The target is a STAS domain-containing protein from Geobacteraceae, possibly just one domain of it.

Target sequence: MNIRMNGTIGHLQGDLTQSGVTDRCIASLTDSLQQLASKGEKNMRIDCKKVRRADISGLRLLYVWMQCARLRGVELELINLSDGLQQSMQSFGLGHGFTGNMVAN

Starting minibinder sequence: NNASFDISSLSPAEVIEKIEELAEKLVEFFSEYDPSQGDAYKEALEKALAEIKKEIKNKKSAEELISKFTSYALEAAANVLKSQ

Backbone model:
């Protein structure tokens, strides 16, 4: 799983799962926070169209990443969530945790 | 702009307050699912917070302190999640 930052939009892609939490994934998320700090933007959309699957571990890491961005002054909005990803978030009791930061496609 | 996030205007006390609030929120989030993961994450974040408090004494900027903590919080979360 990785995040690519492109101007005012990020692209989250791959497996948002325990097996997808690799050293490369961690570096990708950490680098994105560094880029947010330098840009001065208050809001950024994160396109989730290419997220293939998710589990509770991946979603919890995503939550941590979004809260870390918020501490750096950036509200992340998840867009283009698949129905399956939204259902996973709700089934794990995470839907309300992301409600202010989700836009269903 | 200062209402949300001019990080550079935060005092050291405000930086610590925001970091502690985040840490508590994240630990609670992990504990709701699995208390042992919450305990492991809490231990990791307490170590990070102690390091941040040392760096305040070295007059590091608010942005630098927050950047270090958030990077560590991500890494610690990933490590806790991998150990399942």

All structures and effects on binding below are a model's predictions, presumably reasonable but not measured.

The first trial set I19R+Q37D against the starting design, the initial baseline, and predicted binding was far weaker. The binder's Q37, in helix 2, had hydrogen-bonded to the target's R60. An aspartate might seem a natural partner for arginine, but the shorter D37 made no lasting contact, and the binder's Y33 lost its hold on R60 too. In helix 1, I19 had grazed the target's L71, which R19 did not. Weaker support for R60 or a new charge near a hydrophobic residue could each have been costly. Both mutations were dropped.

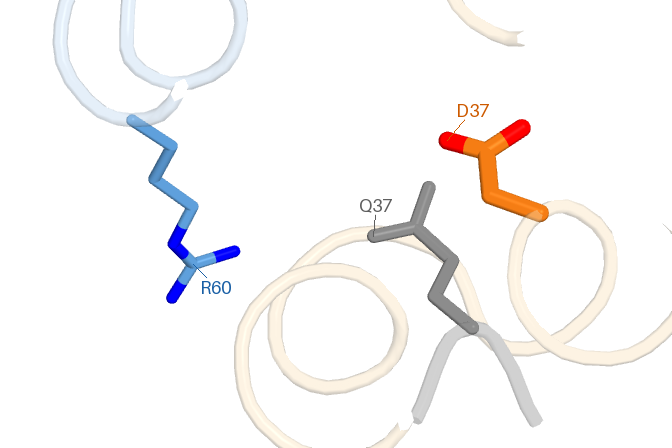
Q37D beside the target's R60, with the old side chain in gray, the new one in orange and target residues in blue. Here and below, any dashes link polar atoms that lie close in one sampled model; only those that persist from model to model count as bonds in the text.

According to the structural model, K25R+A77M decreased binding, so the baseline stayed. In helix 1, K25 had hydrogen-bonded to the target's Q67, despite lying near the target's positively charged R70. R25 kept the charge but only brushed Q67 and neighboring Y63. In helix 3, M77 added the target's L61 to the alanine's contact with V64, while the binder's L81 lost L61. The methionine may have displaced a useful contact, though the lost hydrogen bond could equally explain the result.

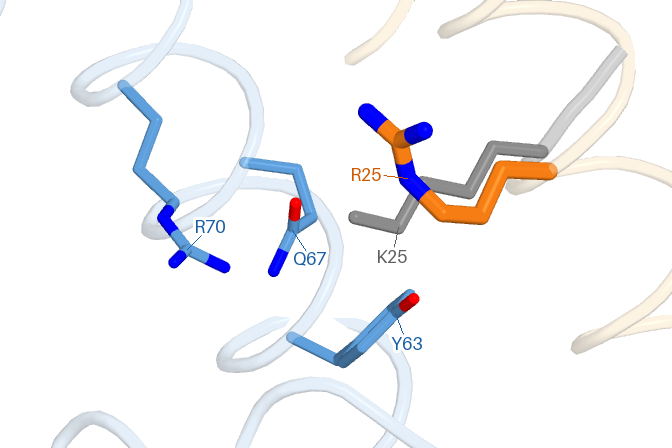
K25R with the target's Y63, Q67 and R70.

With F5H+I7L, the baseline was expected to be roughly matched. Both positions lay in the binder's N-terminal loop. H5 rested against the target's K42, where F5 had met G73, and L7 kept the isoleucine's contact with the target's R72. At the other end of the binder, Q84 lost its hydrogen bonds with no net penalty. This hinted that neither end was demanding, and the baseline stood.

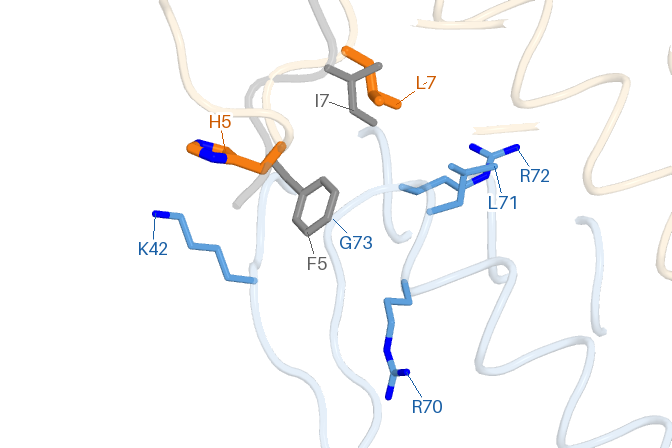
F5H+I7L near the target's K42, R70, L71, R72 and G73.

L22T+L26F+F30Y, all in helix 1, came out about equal to the baseline in predicted binding. The smaller T22 kept the target's L71 but let go of Q67. F26 retained the leucine's contacts with the target's Y63, V64 and Q67 and extended to C68. Y30 gave up the target's V64 but stayed against R60, with a backbone hydrogen bond to it. This face apparently accepted some reshaping while positions 26 and 30 stayed bulky. None of the mutations was kept.

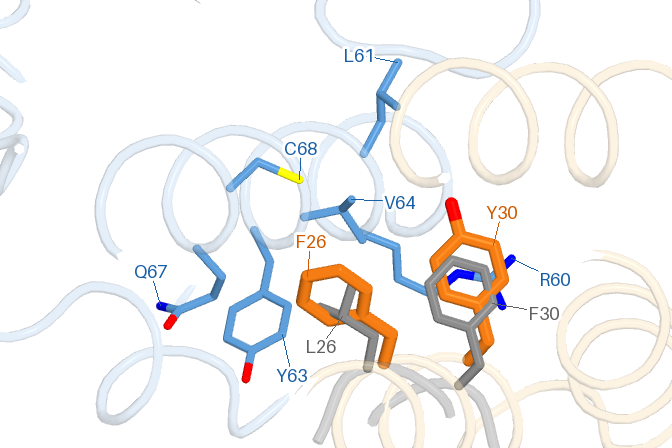
L26F+F30Y with the target's R60, L61, Y63, V64, Q67 and C68.

The model predicted that Y33T+N79K increased binding. Y33, in the loop after helix 1, had leaned on the target's I56 and R60. The small T33 hydrogen-bonded to R60 instead, while the binder's Q37 lost its own bond to that arginine. Nearby, the binder's F29 reached the target's F98, E32 bonded to the target's H96, and the F30 backbone bonded to R60. Removing the ring may have let the end of helix 1 settle more snugly. Position 79, in helix 3, had no stable contact before or after, but an indirect contribution could not be excluded. The pair became the new baseline.

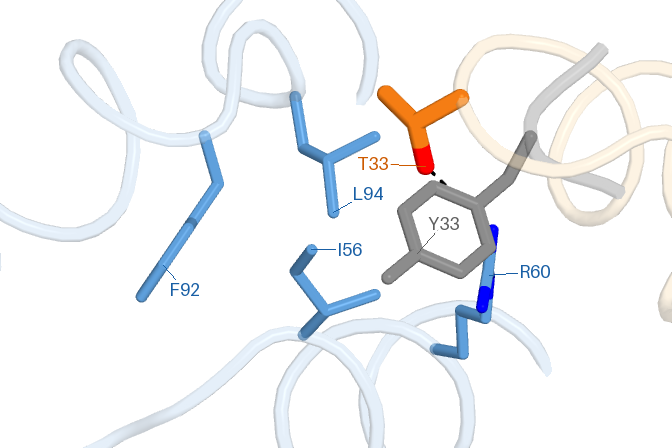
Y33T with the target's I56, R60, F92 and L94.

Adding A3D+L22I+Q84N gave a design expected to bind about as well as this baseline, which was retained. Position 3 stayed clear of the target. I22 met the target's Q67 and L71 just as leucine had, as suits a swap between similar hydrophobic side chains. At the C-terminus, N84 lost the glutamine's hydrogen bond to the target's S57 and only skimmed Q18, again suggesting that this bond was dispensable.

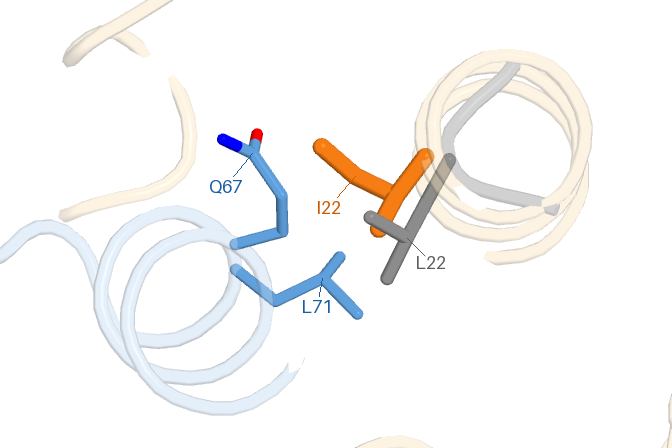
L22I with the target's Q67 and L71.

Against the baseline, F5V+L74F was predicted to bind more weakly and was discarded. Position 5 made only glancing contacts either way. L74, in helix 3, had nestled among the target's L29, L33, V64 and W65. F74 kept L29 and W65 but shifted toward I26, T30 and L61. Meanwhile, the binder lost its F29 contact with the target's F98 and the hydrogen bonds from E32 and T33. The rigid ring may have fitted this hydrophobic pocket only by disturbing the binder's seating elsewhere.

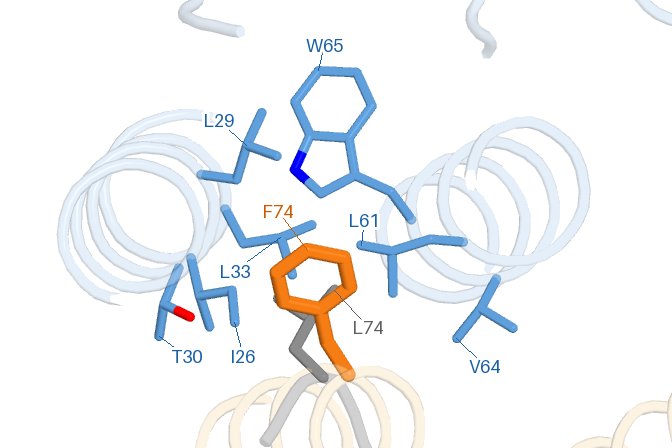
L74F among the target's I26, L29, T30, L33, L61, V64 and W65.

In the model, A3L+F5E+K18F left binding essentially unaffected. L3 gained a contact with the target's L71, while F18, in helix 1, only grazed that leucine where K18 had rested against it. E5 stayed on the fringe of the target's K42, forming no salt bridge despite the opposite charges. One contact with L71 seemed simply to replace another, and the baseline was unchanged.

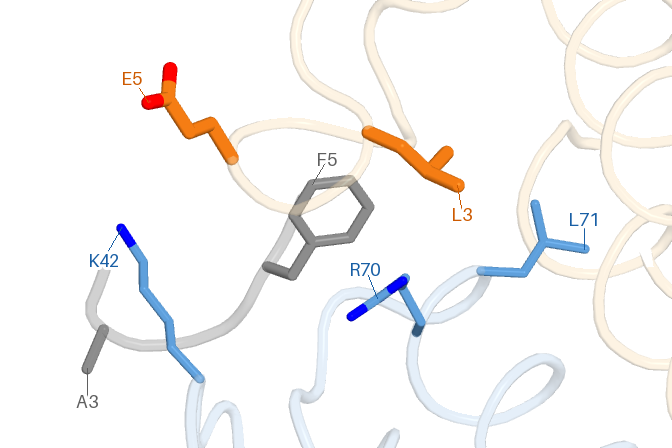
A3L+F5E near the target's K42, R70 and L71, with the old binder laid onto the new pose.

Taking on K18R+T70S+Q84S was expected to yield a binder on a par with the baseline. R18 had a fainter contact with the target's L71 than lysine had. In helix 3, S70 still met the target's C68, so the threonine's methyl group appeared unnecessary. S84 traded the bond to the target's S57 for a backbone hydrogen bond to Q18, a kind that needs no particular side chain. The mutations were not carried forward.

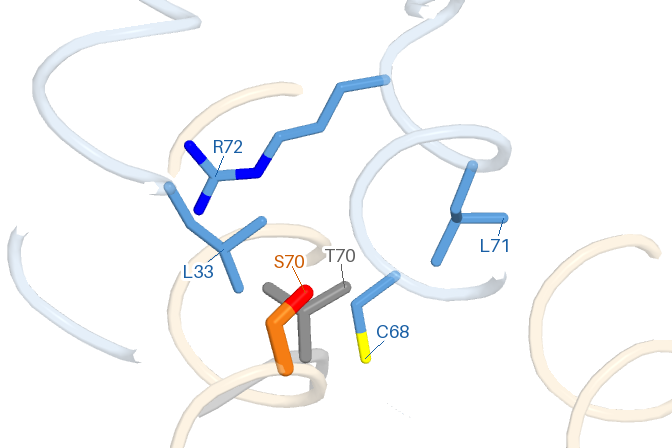
T70S with the target's L33, C68, L71 and R72.

I66A+S67N+A73S, all in helix 3, was equivalent to the baseline in predicted binding and was set aside. Even as alanine, position 66 reached the target's L71. N67 preserved the serine's hydrogen bond to the target's R72 and also lay against it, while S73, like the alanine, only skirted the target's V64 and C68. These sites seemed to accept modest side chains without needing an exact shape.

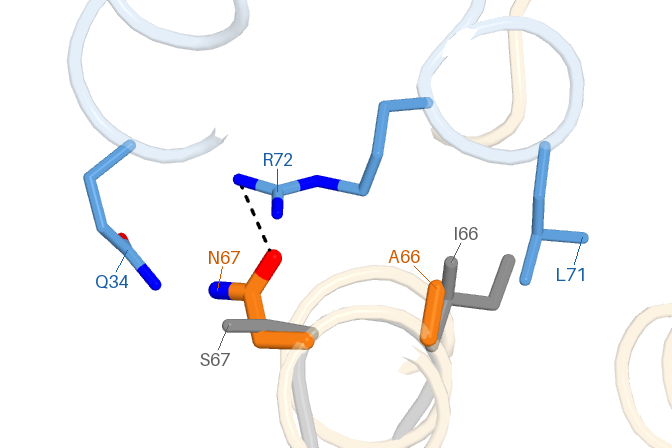
S67N and I66A with the target's Q34, L71 and R72.

According to the model, F30A+D34T weakened binding, and the pair was dropped. F30 had covered the target's R60 and V64 and made a backbone hydrogen bond to R60, whereas A30 had no steady partner. The binder's contacts from F29 to the target's F98 and from E32 to H96 also vanished. In the adjoining loop, T34 gained a hydrogen bond to R60, which D34 had only brushed. That bond probably could not replace an aromatic ring shielding a valine and the long stem of an arginine.

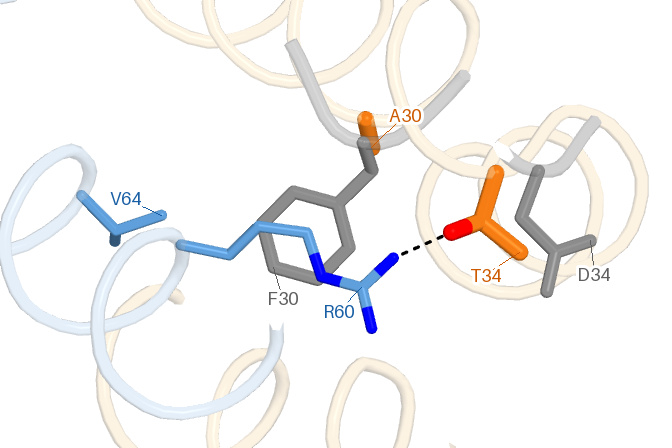
F30A+D34T with the target's R60 and V64.

With F30S+T70F in place, the baseline was expected to remain the better binder, and it was kept. S30 made only faint contact with the target's R60, and the binder's F29 again lost the target's F98. F70 spread beyond the threonine's partner, C68, onto the target's L33, L71 and R72, while farther along helix 3, L81 lost the target's L61. The new ring might have crowded the helix, but this second setback with a small residue at position 30 pointed toward the missing F30 ring.

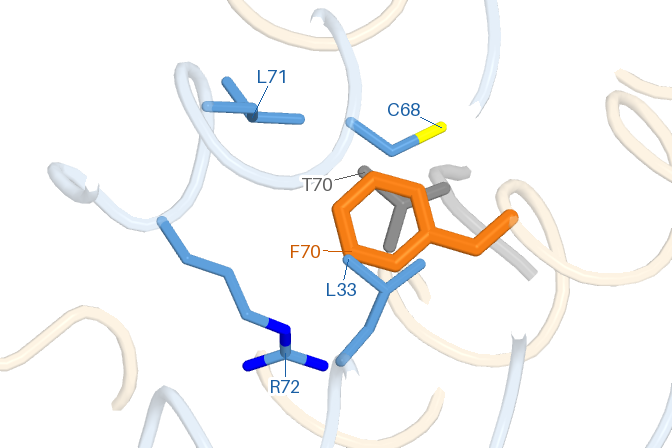
T70F with the target's L33, C68, L71 and R72.

Compared with the baseline, I66A+E75D+Q84Y was predicted to bind about equally. A66 again kept the target's L71, and D75, in helix 3, stayed at the edge of the target's I26 as the glutamate had. Y84 exchanged the bond to the target's S57 for a backbone bond to Q18, just as the much smaller serine had done. Size evidently mattered little at the terminus. The baseline stayed.

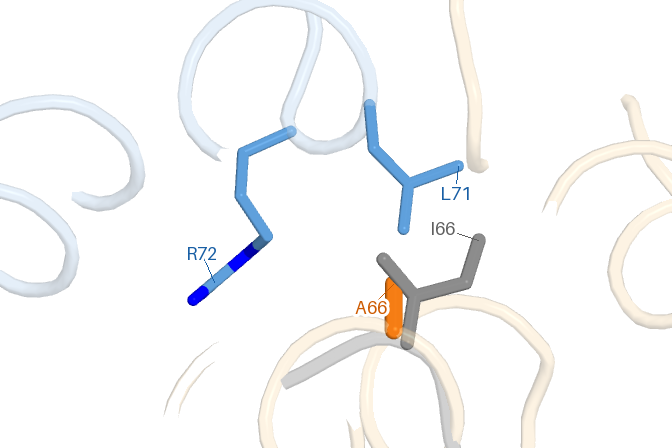
I66A with the target's L71 and R72.

The model indicated that L22K+L74F+Q84E decreased binding sharply, and the set was discarded. K22 kept the target's L71 and hydrogen-bonded to Q67, but placed a charge where uncharged leucine, isoleucine and threonine had been tolerated. F74 again lost the target's V64 and spread toward I26, T30 and L61, and the binder's F29 again lost the target's F98. E84 had no lasting contact. The recurrence cast suspicion on F74, and either new charge may have deepened the loss.

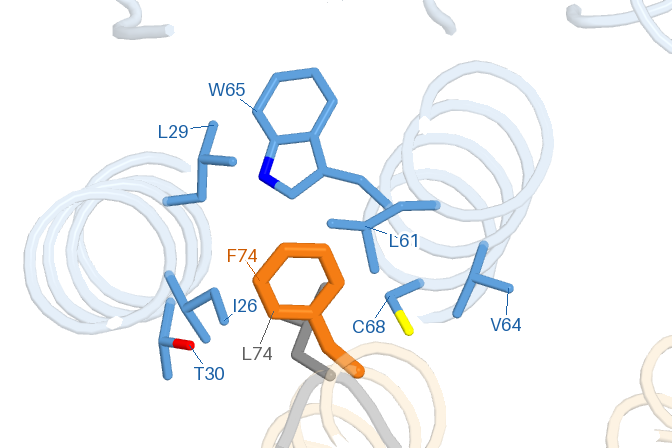
L74F among the target's I26, L29, T30, L61, V64, W65 and C68.

With N1S+S71A+A78G added, the baseline was expected to be outperformed. Position 1 remained away from the target. In helix 3, A71 lightly touched the target's T30, where serine had skimmed both T30 and Q34. G78 only grazed the target's V21 and I26, whereas alanine had sat against I26. These contacts did not explain the gain. Alanine favors a helix more than serine does, and glycine might have allowed a closer approach, but no mutation was tested alone. All three entered the new baseline.

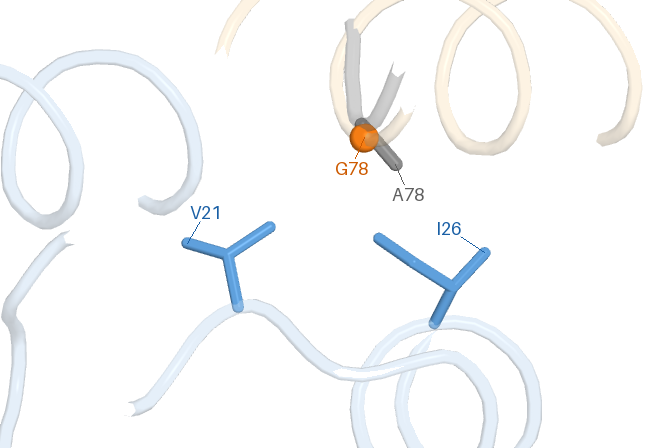
A78G with the target's V21 and I26.

S4V+I66T+T70A was level with that baseline in predicted binding and was not adopted. Position 4, in the N-terminal loop, made no stable contact either way. T66 kept the target's L71 and added a hydrogen bond to R72, while the binder's S67 lost its bond to the same arginine. A70 retained the target's C68 but gave up R72. The arginine seemed able to change partners at little cost.

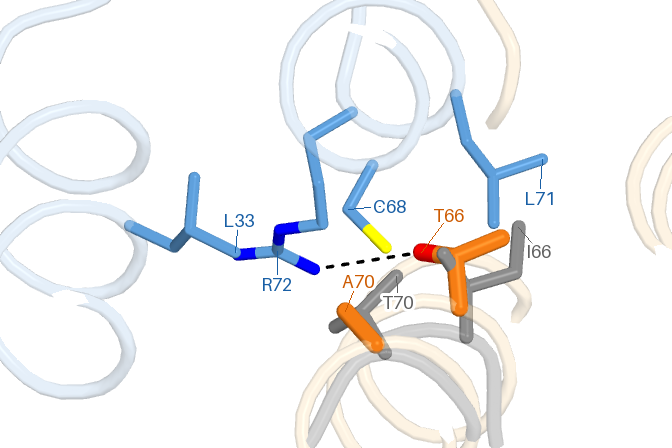
T70A and I66T with the target's L33, C68, L71 and R72.

According to the structural model, A71L+L81Y greatly decreased binding, so the baseline held. L71 of the binder pressed against the target's T30, which alanine had hardly reached. Near the end of helix 3, L81 had fitted against the target's S57, R60 and L61. Y81 kept S57 and R60 and added a hydrogen bond to R60, but lost the hydrophobic L61. The binder's Y41 also lost the target's V64, and K82 lost V21. Extra bulk at either site may have wedged helix 3 out of place.

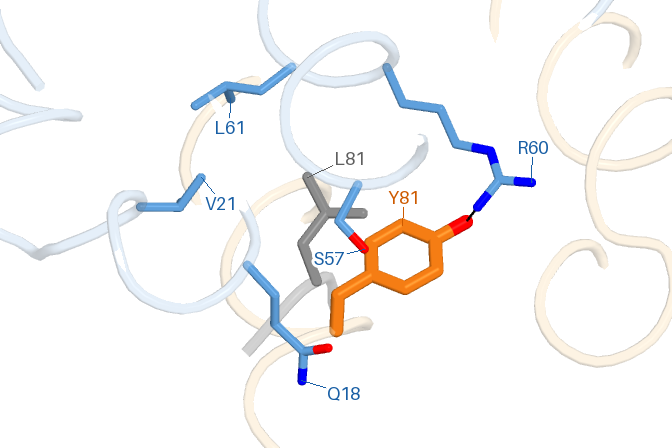
L81Y with the target's Q18, V21, S57, R60 and L61.

Introducing A3S+K82R was expected to leave the baseline matched, and neither mutation was kept. Position 3 stayed out of contact. In helix 3, R82 preserved the lysine's salt bridge with the target's D23 and its contact with V21, adding a hydrogen bond to the V21 backbone. The extra bond brought no clear benefit, suggesting that either long, positive side chain suited the site.

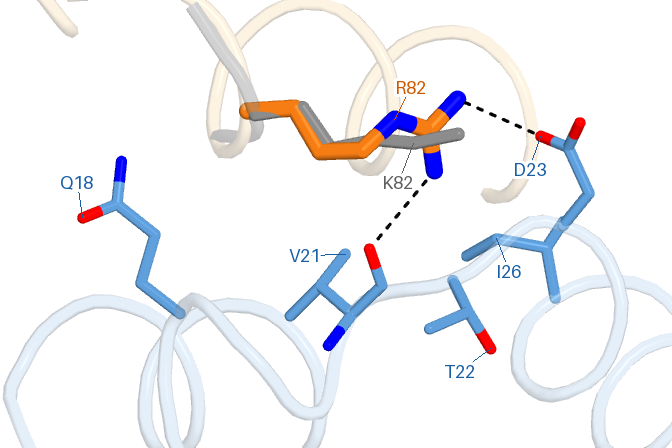
K82R with the target's Q18, V21, T22, D23 and I26.

The best design overall carried N1S+Y33T+S71A+A78G+N79K. It was predicted to bind better than the starting design, with a confidently modelled interface.

Final sequence: SNASFDISSLSPAEVIEKIEELAEKLVEFFSETDPSQGDAYKEALEKALAEIKKEIKNKKSAEELISKFTAYALEAAGKVLKSQ

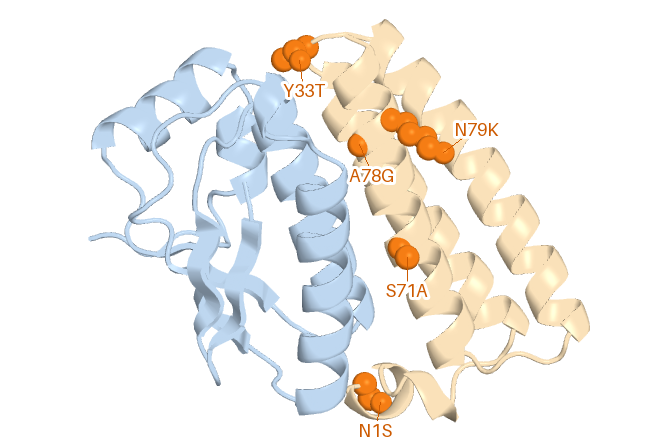
The final complex, with the target in pale blue, the binder in pale orange and side chains that differ from the start as orange spheres.

The predictions favored a binder that laid helices 1 and 3 against a largely hydrophobic surface, though mutations always came in groups, so each preference is an inference. In helix 1, that meant an uncharged residue at 22 against the target's L71, a bulky hydrophobic one at 26 against Y63, V64 and Q67, and an aromatic ring at 30 over R60. The binder's F29, never mutated, reached the target's F98 in both improved designs and often lost it in those predicted weaker. A small polar threonine at 33, bonded to the target's R60, accompanied the first gain.

In helix 3, the predictions favored leucine at 74 against the target's L29, L33, V64 and W65, leucine at 81 against L61, and small residues at 70, 71, 77 and 78. Lysine or arginine at 82 paired with the target's D23. The binder's N-terminal loop and positions 18 and 66 were permissive, as was 84 among uncharged residues.

The changes to avoid, on these predictions, were shrinking F30 and putting a ring at 74. Added bulk at 71, 77 or 81, new charges at 19, 22, 37 or 84, and arginine at 25 were also suspect. Extra contacts and hydrogen bonds often brought no predicted gain, and the target appeared to reward side chains sized to let both helices sit against it together.